The target is a heavy metal-associated domain protein from Eubacteriales, or possibly one domain of it. The site spans two helical stretches and the loops and strands beside them.

Target sequence: MASADTMGEVMIVSKQSAYFKVPGLDGKHEIKKIKQGLDEIPGVLSVSANGQKDQVAVDYDSSGTNVSAIEKHLRNIGVDAQLISNQDHIM

Starting nanobody: DVQLVESGGGLVQPGGSLRLSCAASESDFSTRGMAWYRQGPGEQRELVAVIYSSGNTYYADSVKGRFTISRDNAKNMVYLLMSNLRPEDTAVYYCNRGYGSPWGQGTQVTVSS

Modelled complex:
Amino acid sequence: MASADTMGEVMIVSKQSAYFKVPGLDGKHEIKKIKQGLDEIPGVLSVSANGQKDQVAVDYDSSGTNVSAIEKHLRNIGVDAQLISNQDHIM
Amino acid sequence: DVQLVESGGGLVQPGGSLRLSCAASESDFSTRGMAWYRQGPGEQRELVAVIYSSGNTYYADSVKGRFTISRDNAKNMVYLLMSNLRPEDTAVYYCNRGYGSPWGQGTQVTVSS
Repeated sequence: MASADTMGEVMIVSKQSAYFKVPGLDGKHEIKKIKQGLDEIPGVLSVSANGQKDQVAVDYDSSGTNVSAIEKHLRNIGVDAQLISNQDHIM
Repeated sequence: DVQLVESGGGLVQPGGSLRLSCAASESDFSTRGMAWYRQGPGEQRELVAVIYSSGNTYYADSVKGRFTISRDNAKNMVYLLMSNLRPEDTAVYYCNRGYGSPWGQGTQVTVSS
């Protein structure tokens, strides 16, 4: 769970969660690469990966990024990801 | 300590150009994606452009083809070259890593005839 105790003001408009299927998600180095790549996306809050289910979950601030930016970056780092769902946590 | 300083804003006429600068002081700058955001009057902050350590970029549809994001890792700088500016580009522009990071004061861009 990401801590909110960083210096300065954090402005999160809306938390959303995008879930991706990543065929062939196995091995530590593959998961580490995906987490590192997603962590560098501005607006990504946290990343979790489950190699047994071939799933990656991305929590993000919708004012900081969006699914299009996340998907484009996954393609840019060579990850074949298929969006399963995107959950908007407002109302 | 604020680690991000935006500059280069100003008043320009429609169709004009500006180059914004963002000075970052963090030692891991070269390994991070950096983004420009903007917030217009009465509006929510929105993502404008992203540049990654690889040099890959992302642009919001509203600025695609008009704005160019770039970075200089040796100087810990991010830039936003804005061309063919429109009144709707009027906003305070911020650079940030987008999570848990303090926001700078921003730099005002005003596009007005």

Every structure and outcome here comes from computational prediction, and none from an experiment. Residues are numbered sequentially along each chain, without an antibody scheme, and all changes are to the binder.

At the start, the binder's CDR1 and CDR2 meet target Glu40 to Pro42, and CDR2 also lies along the target helix from Ser68 to Asn76. CDR3 reaches target Leu45, while the framework touches target Met11 and Gly64.

## Trial 1: position 57

Does p.Thr57His undermine what the starting design does well? No, it is predicted to build on it, and the variant becomes the current lead.

In CDR2, Thr57 makes a backbone hydrogen bond to target Lys72, whereas histidine only grazes target Lys72 and Asn76. These contacts do not explain the gain.

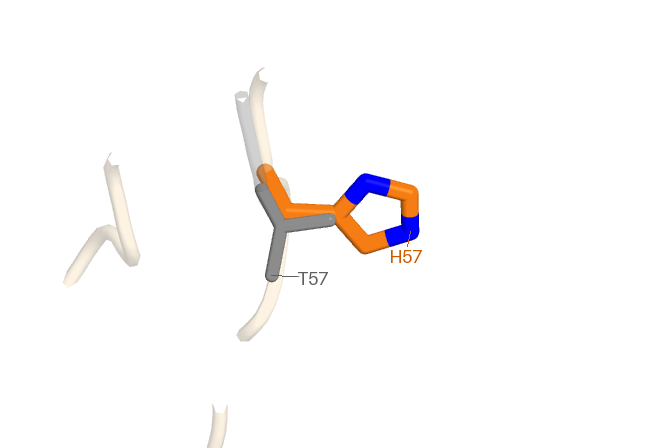
The p.Thr57His change, old side chain gray and new orange, with no target residue (blue in other close-ups) near enough to draw. These views use one predicted model apiece and draw its polar contacts as dashes; only those that persist from model to model count as bonds in the text.

## Trial 2: positions 54 and 97

Would p.Ser54Tyr with p.Arg97Lys be preferred over the current lead? No, the lead is predicted to bind far better.

Ser54 in CDR2 has no lasting contact, and Arg97 in CDR3 only brushes target Pro42 and Gly43. The variant cannot be placed reliably on the target, and neither change can be singled out.

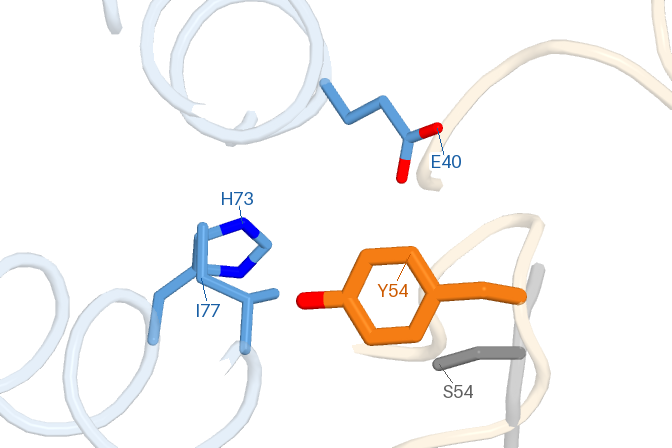
The p.Ser54Tyr change with target Glu40, His73 and Ile77.

## Trial 3: positions 97 and 98

Does pairing p.Arg97Glu with p.Gly98Asp make binding tighter or looser? Much looser, in the prediction.

Both original residues skim target Pro42 and Gly43, and no dependable complex emerges without them. Two adjacent acids may repel each other, or CDR3 may need glycine's flexibility.

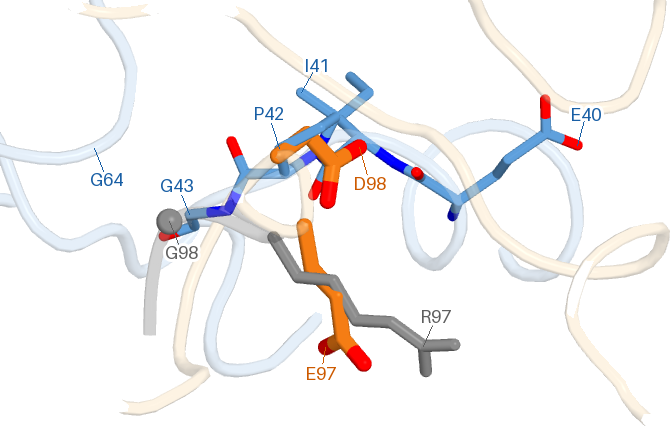
The p.Arg97Glu and p.Gly98Asp changes, overlaid on the earlier pose, with target Glu40 to Gly43 and Gly64.

## Trial 4: positions 33 and 58

Would p.Gly33Tyr with p.Tyr58Thr make the binder better? Probably not; it looks far worse.

In the lead, Gly33 of CDR1 hydrogen-bonds to target Glu40, backbone to backbone, and Tyr58 of CDR2 rests on target Ser68, Ala69 and Lys72. The variant's placement is uncertain. Crowding at 33 or lost ring surface at 58 could be responsible.

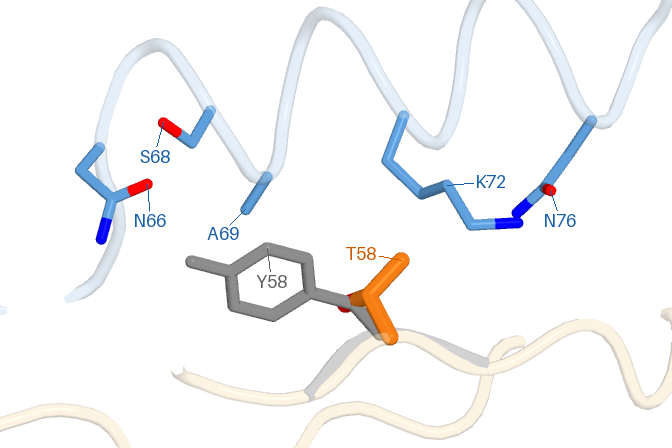
The p.Tyr58Thr change, overlaid on the earlier pose, with target Ser68, Ala69 and Lys72.

## Trial 5: position 56

Put plainly, does p.Asn56Leu help or harm binding? It is predicted to help, and joins the current lead.

Both side chains at this CDR2 position lie against target Asn76. Leucine is similar in size but nonpolar, so it may cover that spot without the cost of stripping water from an amide.

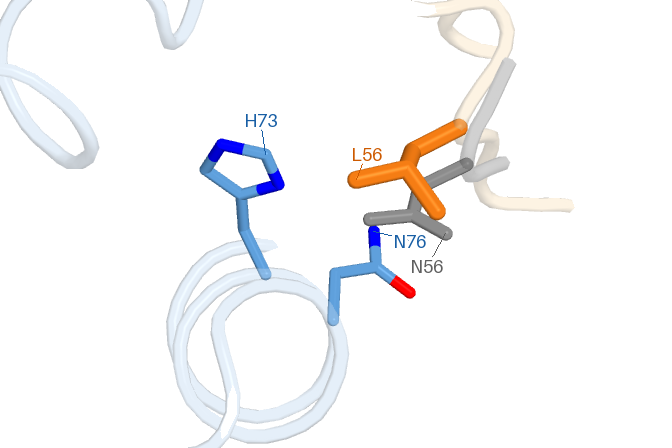
The p.Asn56Leu change with target His73 and Asn76.

## Trial 6: position 52

Does p.Tyr52Lys undermine the current lead? Yes, severely, according to the prediction.

Tyr52 in CDR2 touches target Glu40, Ile41 and His73, bridging the two helical stretches. With lysine, no convincing binding arrangement appears. A flexible, charged chain probably cannot stand in for the broad ring, even near an acid.

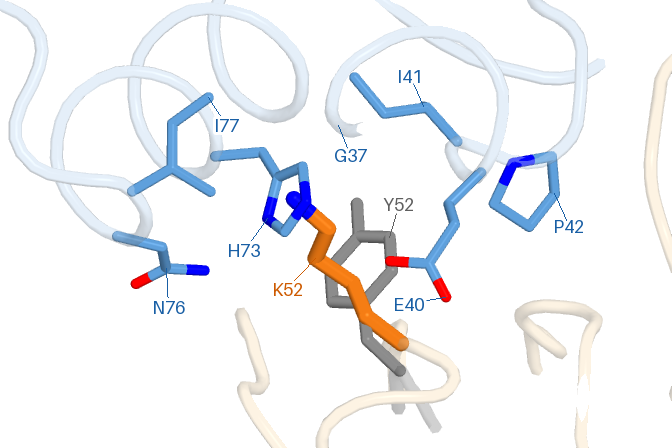
The p.Tyr52Lys change, overlaid on the earlier pose, with target Glu40, Ile41, Pro42 and His73.

## Trial 7: position 99

Would p.Tyr99Phe be preferred for engaging the target? No, the current lead is expected to bind far better.

In this lead, Tyr99 of CDR3 hydrogen-bonds to the backbone of target Met1 and leans on target Ala2 and Leu45. Phenylalanine lacks only the hydroxyl, yet the variant has no reliable placement, suggesting that a polar tip matters here.

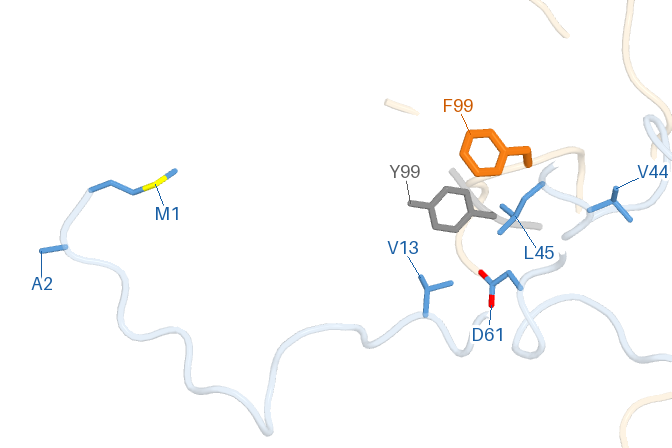
The p.Tyr99Phe change with target Met1, Ala2 and Leu45.

## Trial 8: positions 52 and 98

With p.Tyr52Ser and p.Gly98Asp, does the binder hold more tightly or more loosely? Far more loosely, as modelled.

Serine is probably too short to span target Glu40, Ile41 and His73 as tyrosine does, and aspartate adds charge beside target Pro42 and Gly43. The complex is too uncertain to read, and either change could be at fault.

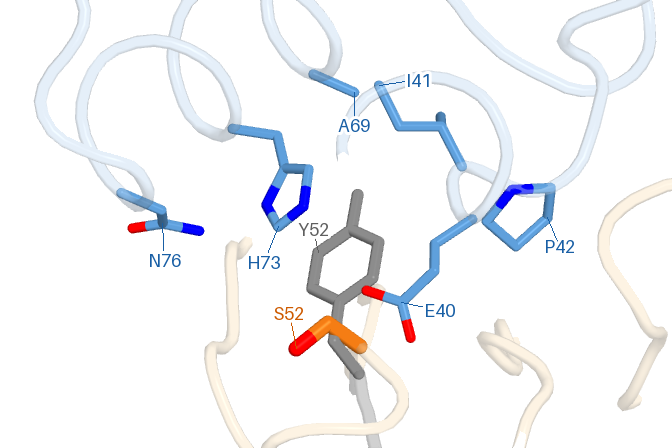
The p.Tyr52Ser change, overlaid on the earlier pose, with target Glu40, Ile41, Pro42 and His73.

## Trial 9: positions 34 and 101

Would p.Met34Ile with p.Ser101Gly improve the binder? Probably, yes, and both pass into the current lead.

Position 34 in CDR1 still only grazes target Pro42, and 101 in CDR3 still has no stable contact. Elsewhere, binder Arg32 gains contact with target Glu40 and binder Tyr52 with target Pro42, while binder Ser53 loses its hydrogen bond to that glutamate. The loops may settle differently, though neither change can claim the credit alone.

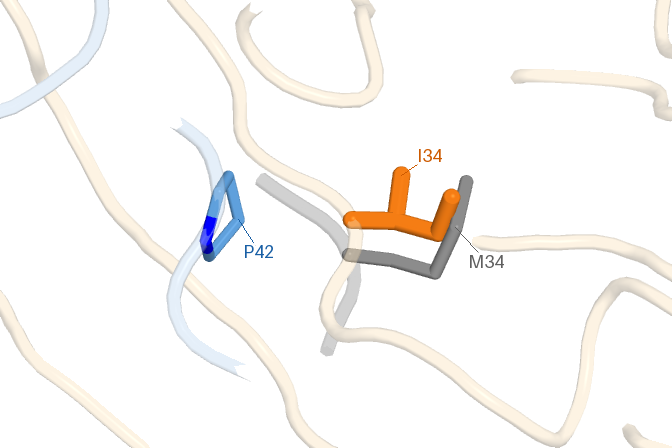
The p.Met34Ile change with target Pro42.

## Trial 10: position 52

Does p.Tyr52Met help or harm? It harms predicted binding greatly.

Methionine touches the same target residues, Glu40, Ile41, Pro42 and His73, but the surroundings shift. The CDR3 backbone gains hydrogen bonds to target Gly43, while binder His57 and Tyr58 lose theirs to target Asn76 and Ser68, and binder Arg32 leaves target Glu40. Tyrosine may therefore help position its neighbours.

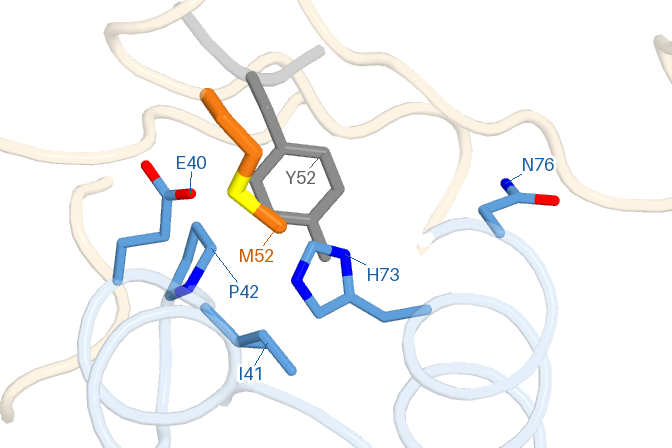
The p.Tyr52Met change with target Glu40, Ile41, Pro42 and His73.

## Trial 11: position 100

Does p.Gly100Leu undermine the current lead? No, it is predicted to keep pace, though it is not carried forward.

Gly100 in CDR3 makes no consistent contact, and leucine just reaches target Asp61. The added nonpolar surface apparently finds little to cover.

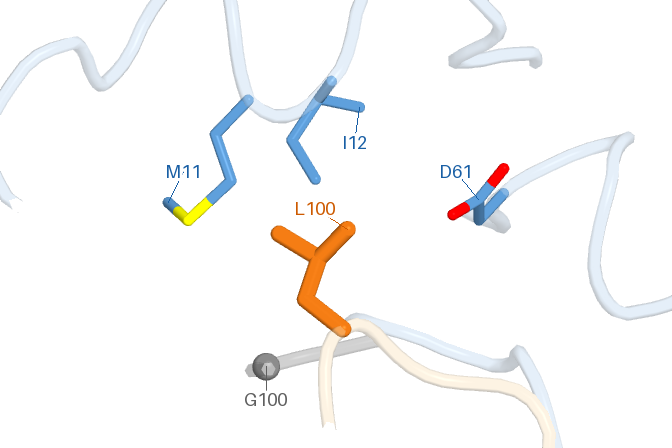
The p.Gly100Leu change with target Met11, Ile12 and Asp61.

## Trial 12: position 99

Would p.Tyr99Lys be preferred over the current lead? No; neither is predicted to bind better, so tyrosine stays.

Tyr99 now sits against target Gly43 and Leu45, and lysine keeps the latter contact. Its hydrocarbon stem and charged end may mimic tyrosine's nonpolar body and polar tip, a pairing that phenylalanine lacks.

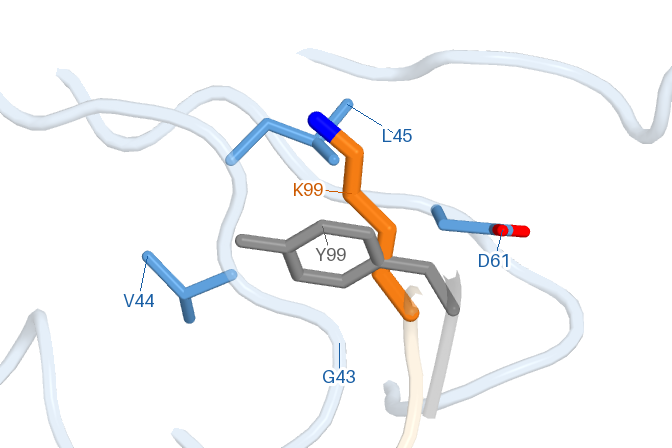
The p.Tyr99Lys change with target Gly43, Val44, Leu45 and Asp61.

## Trial 13: positions 54 and 99

Does p.Ser54Arg together with p.Tyr99Lys tighten or loosen binding? It loosens the computed binding considerably.

Position 54 stays clear of the target, while Lys99 trades tyrosine's packing for hydrogen bonds to the backbone of target Asp39 and Val44. Binder Gly98 also bonds to target Gly43, but binder Arg32 leaves target Glu40 and binder Tyr58 loses its bond to target Ser68. The new bonds seem not to repay those losses.

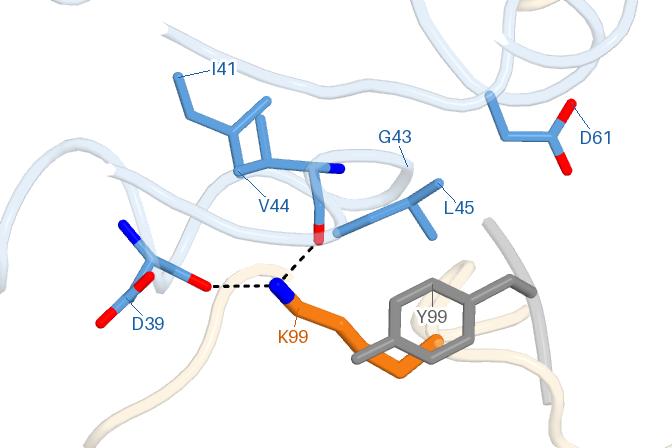
The p.Tyr99Lys change with target Asp39, Gly43, Val44 and Leu45.

## Trial 14: positions 56 and 58

Would p.Leu56Phe with p.Tyr58Met make a better binder? Probably not; it looks much worse.

Phe56 reaches target His73 as well as Asn76, but Met58 gives up both packing and hydrogen bonding with target Ser68. Binder His57 loses its backbone bond to target Asn76, and binder Lys64 approaches the similarly charged target Lys72. Any of these shifts could contribute.

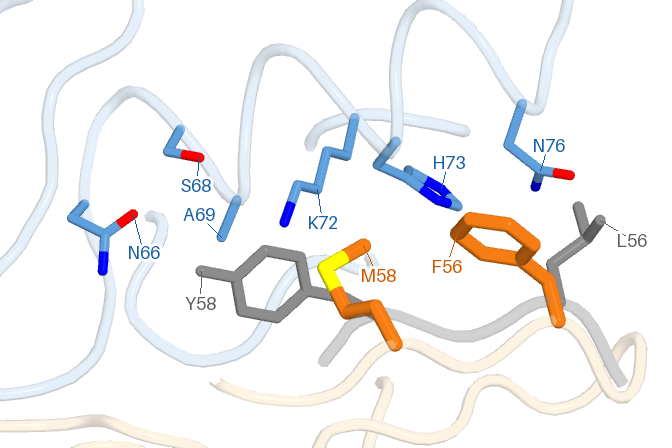
The p.Leu56Phe and p.Tyr58Met changes with target Ser68, Ala69, Lys72, His73 and Asn76.

## Trial 15: position 58

Is p.Tyr58Leu a help or a harm to binding? A large harm, by prediction.

Leucine lies against target Ala69, Lys72 and His73 but loses target Ser68. Even a new salt bridge between binder Asp61 and target Lys72 does not compensate. This helix seems to favor tyrosine's flat ring and hydroxyl over a purely aliphatic chain.

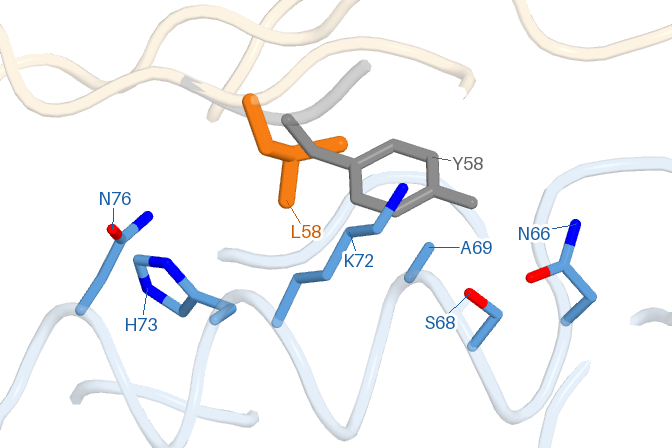
The p.Tyr58Leu change with target Ser68, Ala69, Lys72 and His73.

## Trial 16: positions 52 and 56

Do p.Tyr52Phe and p.Leu56His undermine what the current lead does well? Yes, the predicted loss is large.

The lead's contacts, from Tyr52 to target Glu40 through Pro42 and His73 and from Leu56 to target Asn76, give way to an uncertain complex. The missing hydroxyl, the more polar residue at 56, or both may be the cause.

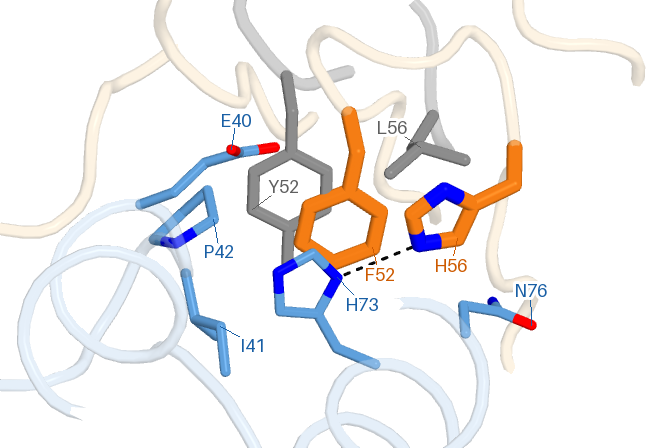
The p.Tyr52Phe and p.Leu56His changes with target Glu40, Pro42, His73 and Asn76.

## Trial 17: position 32

Would p.Arg32Trp be the preferred way to engage the target? No, the current lead has far better modelled binding.

Arg32 in CDR1 lies against target Glu40, whereas tryptophan finds no lasting partner. Binder Ser53 regains its bond to that glutamate, but binder Gly33 and His57 lose their backbone bonds to the target. A flexible, positive side chain plausibly suits this acidic edge better than a bulky ring.

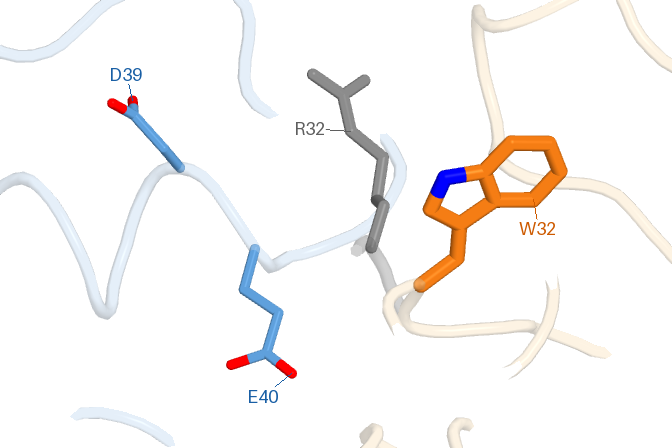
The p.Arg32Trp change with target Asp39 and Glu40.

## Trial 18: position 54

Does p.Ser54Arg alone give tighter or looser binding? Neither; it is predicted to bind about as well, and serine stays.

Neither residue holds a target contact, although binder Tyr58 loses its hydrogen bond to target Ser68, so that bond alone seems dispensable. This change and p.Tyr99Lys are each tolerated separately, yet costly together.

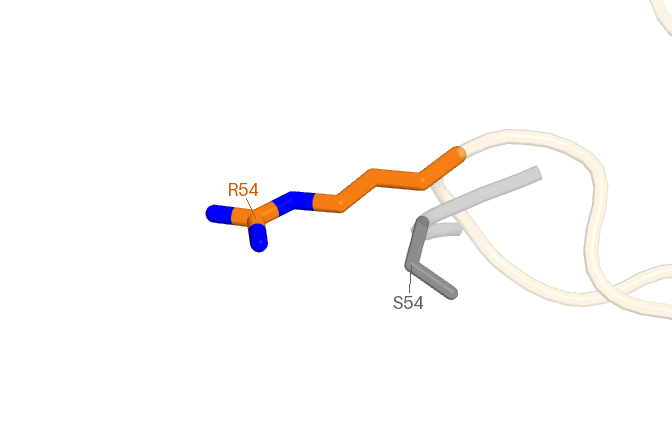
The p.Ser54Arg change, with no target residue near enough to draw.

## What the predictions favor

The best design carries p.Met34Ile, p.Asn56Leu, p.Thr57His and p.Ser101Gly. It is predicted to bind far better than the start, with a confidently modelled interface.

Final sequence: DVQLVESGGGLVQPGGSLRLSCAASESDFSTRGIAWYRQGPGEQRELVAVIYSSGLHYYADSVKGRFTISRDNAKNMVYLLMSNLRPEDTAVYYCNRGYGGPWGQGTQVTVSS

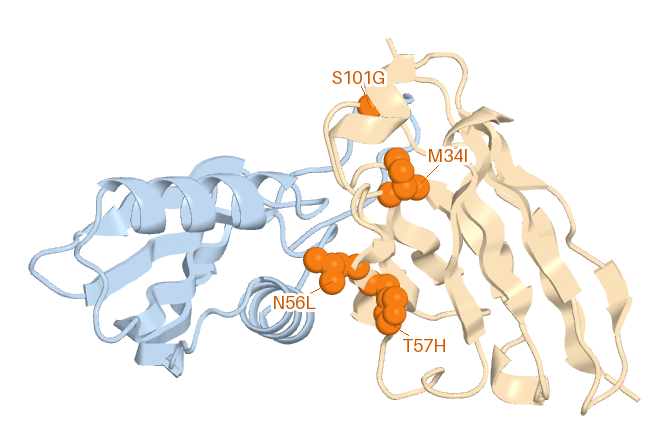
The final complex, target pale blue and binder pale orange, with side chains that differ from the start as orange spheres.

The predictions favor an interface built on two CDR2 tyrosines: Tyr52 across target Glu40 to Pro42 and His73, and Tyr58 along target Ser68, Ala69 and Lys72. Around them, they favor binder Leu56 and His57 at target Asn76, and binder Arg32 and Gly33 at target Glu40. Binder position 99 appears to need a nonpolar body with a polar tip beside target Leu45, and binder Ile34 and Gly101 help when introduced together. Binder Ala35 and Val50 on target Pro42, and binder Tyr37 on target Gly64, complete the interface but remain untested.

The predictions argue against replacing either CDR2 tyrosine, and against tryptophan at 32, phenylalanine at 99 or paired acids at 97 and 98. They also caution against assuming that two separately harmless changes are harmless together.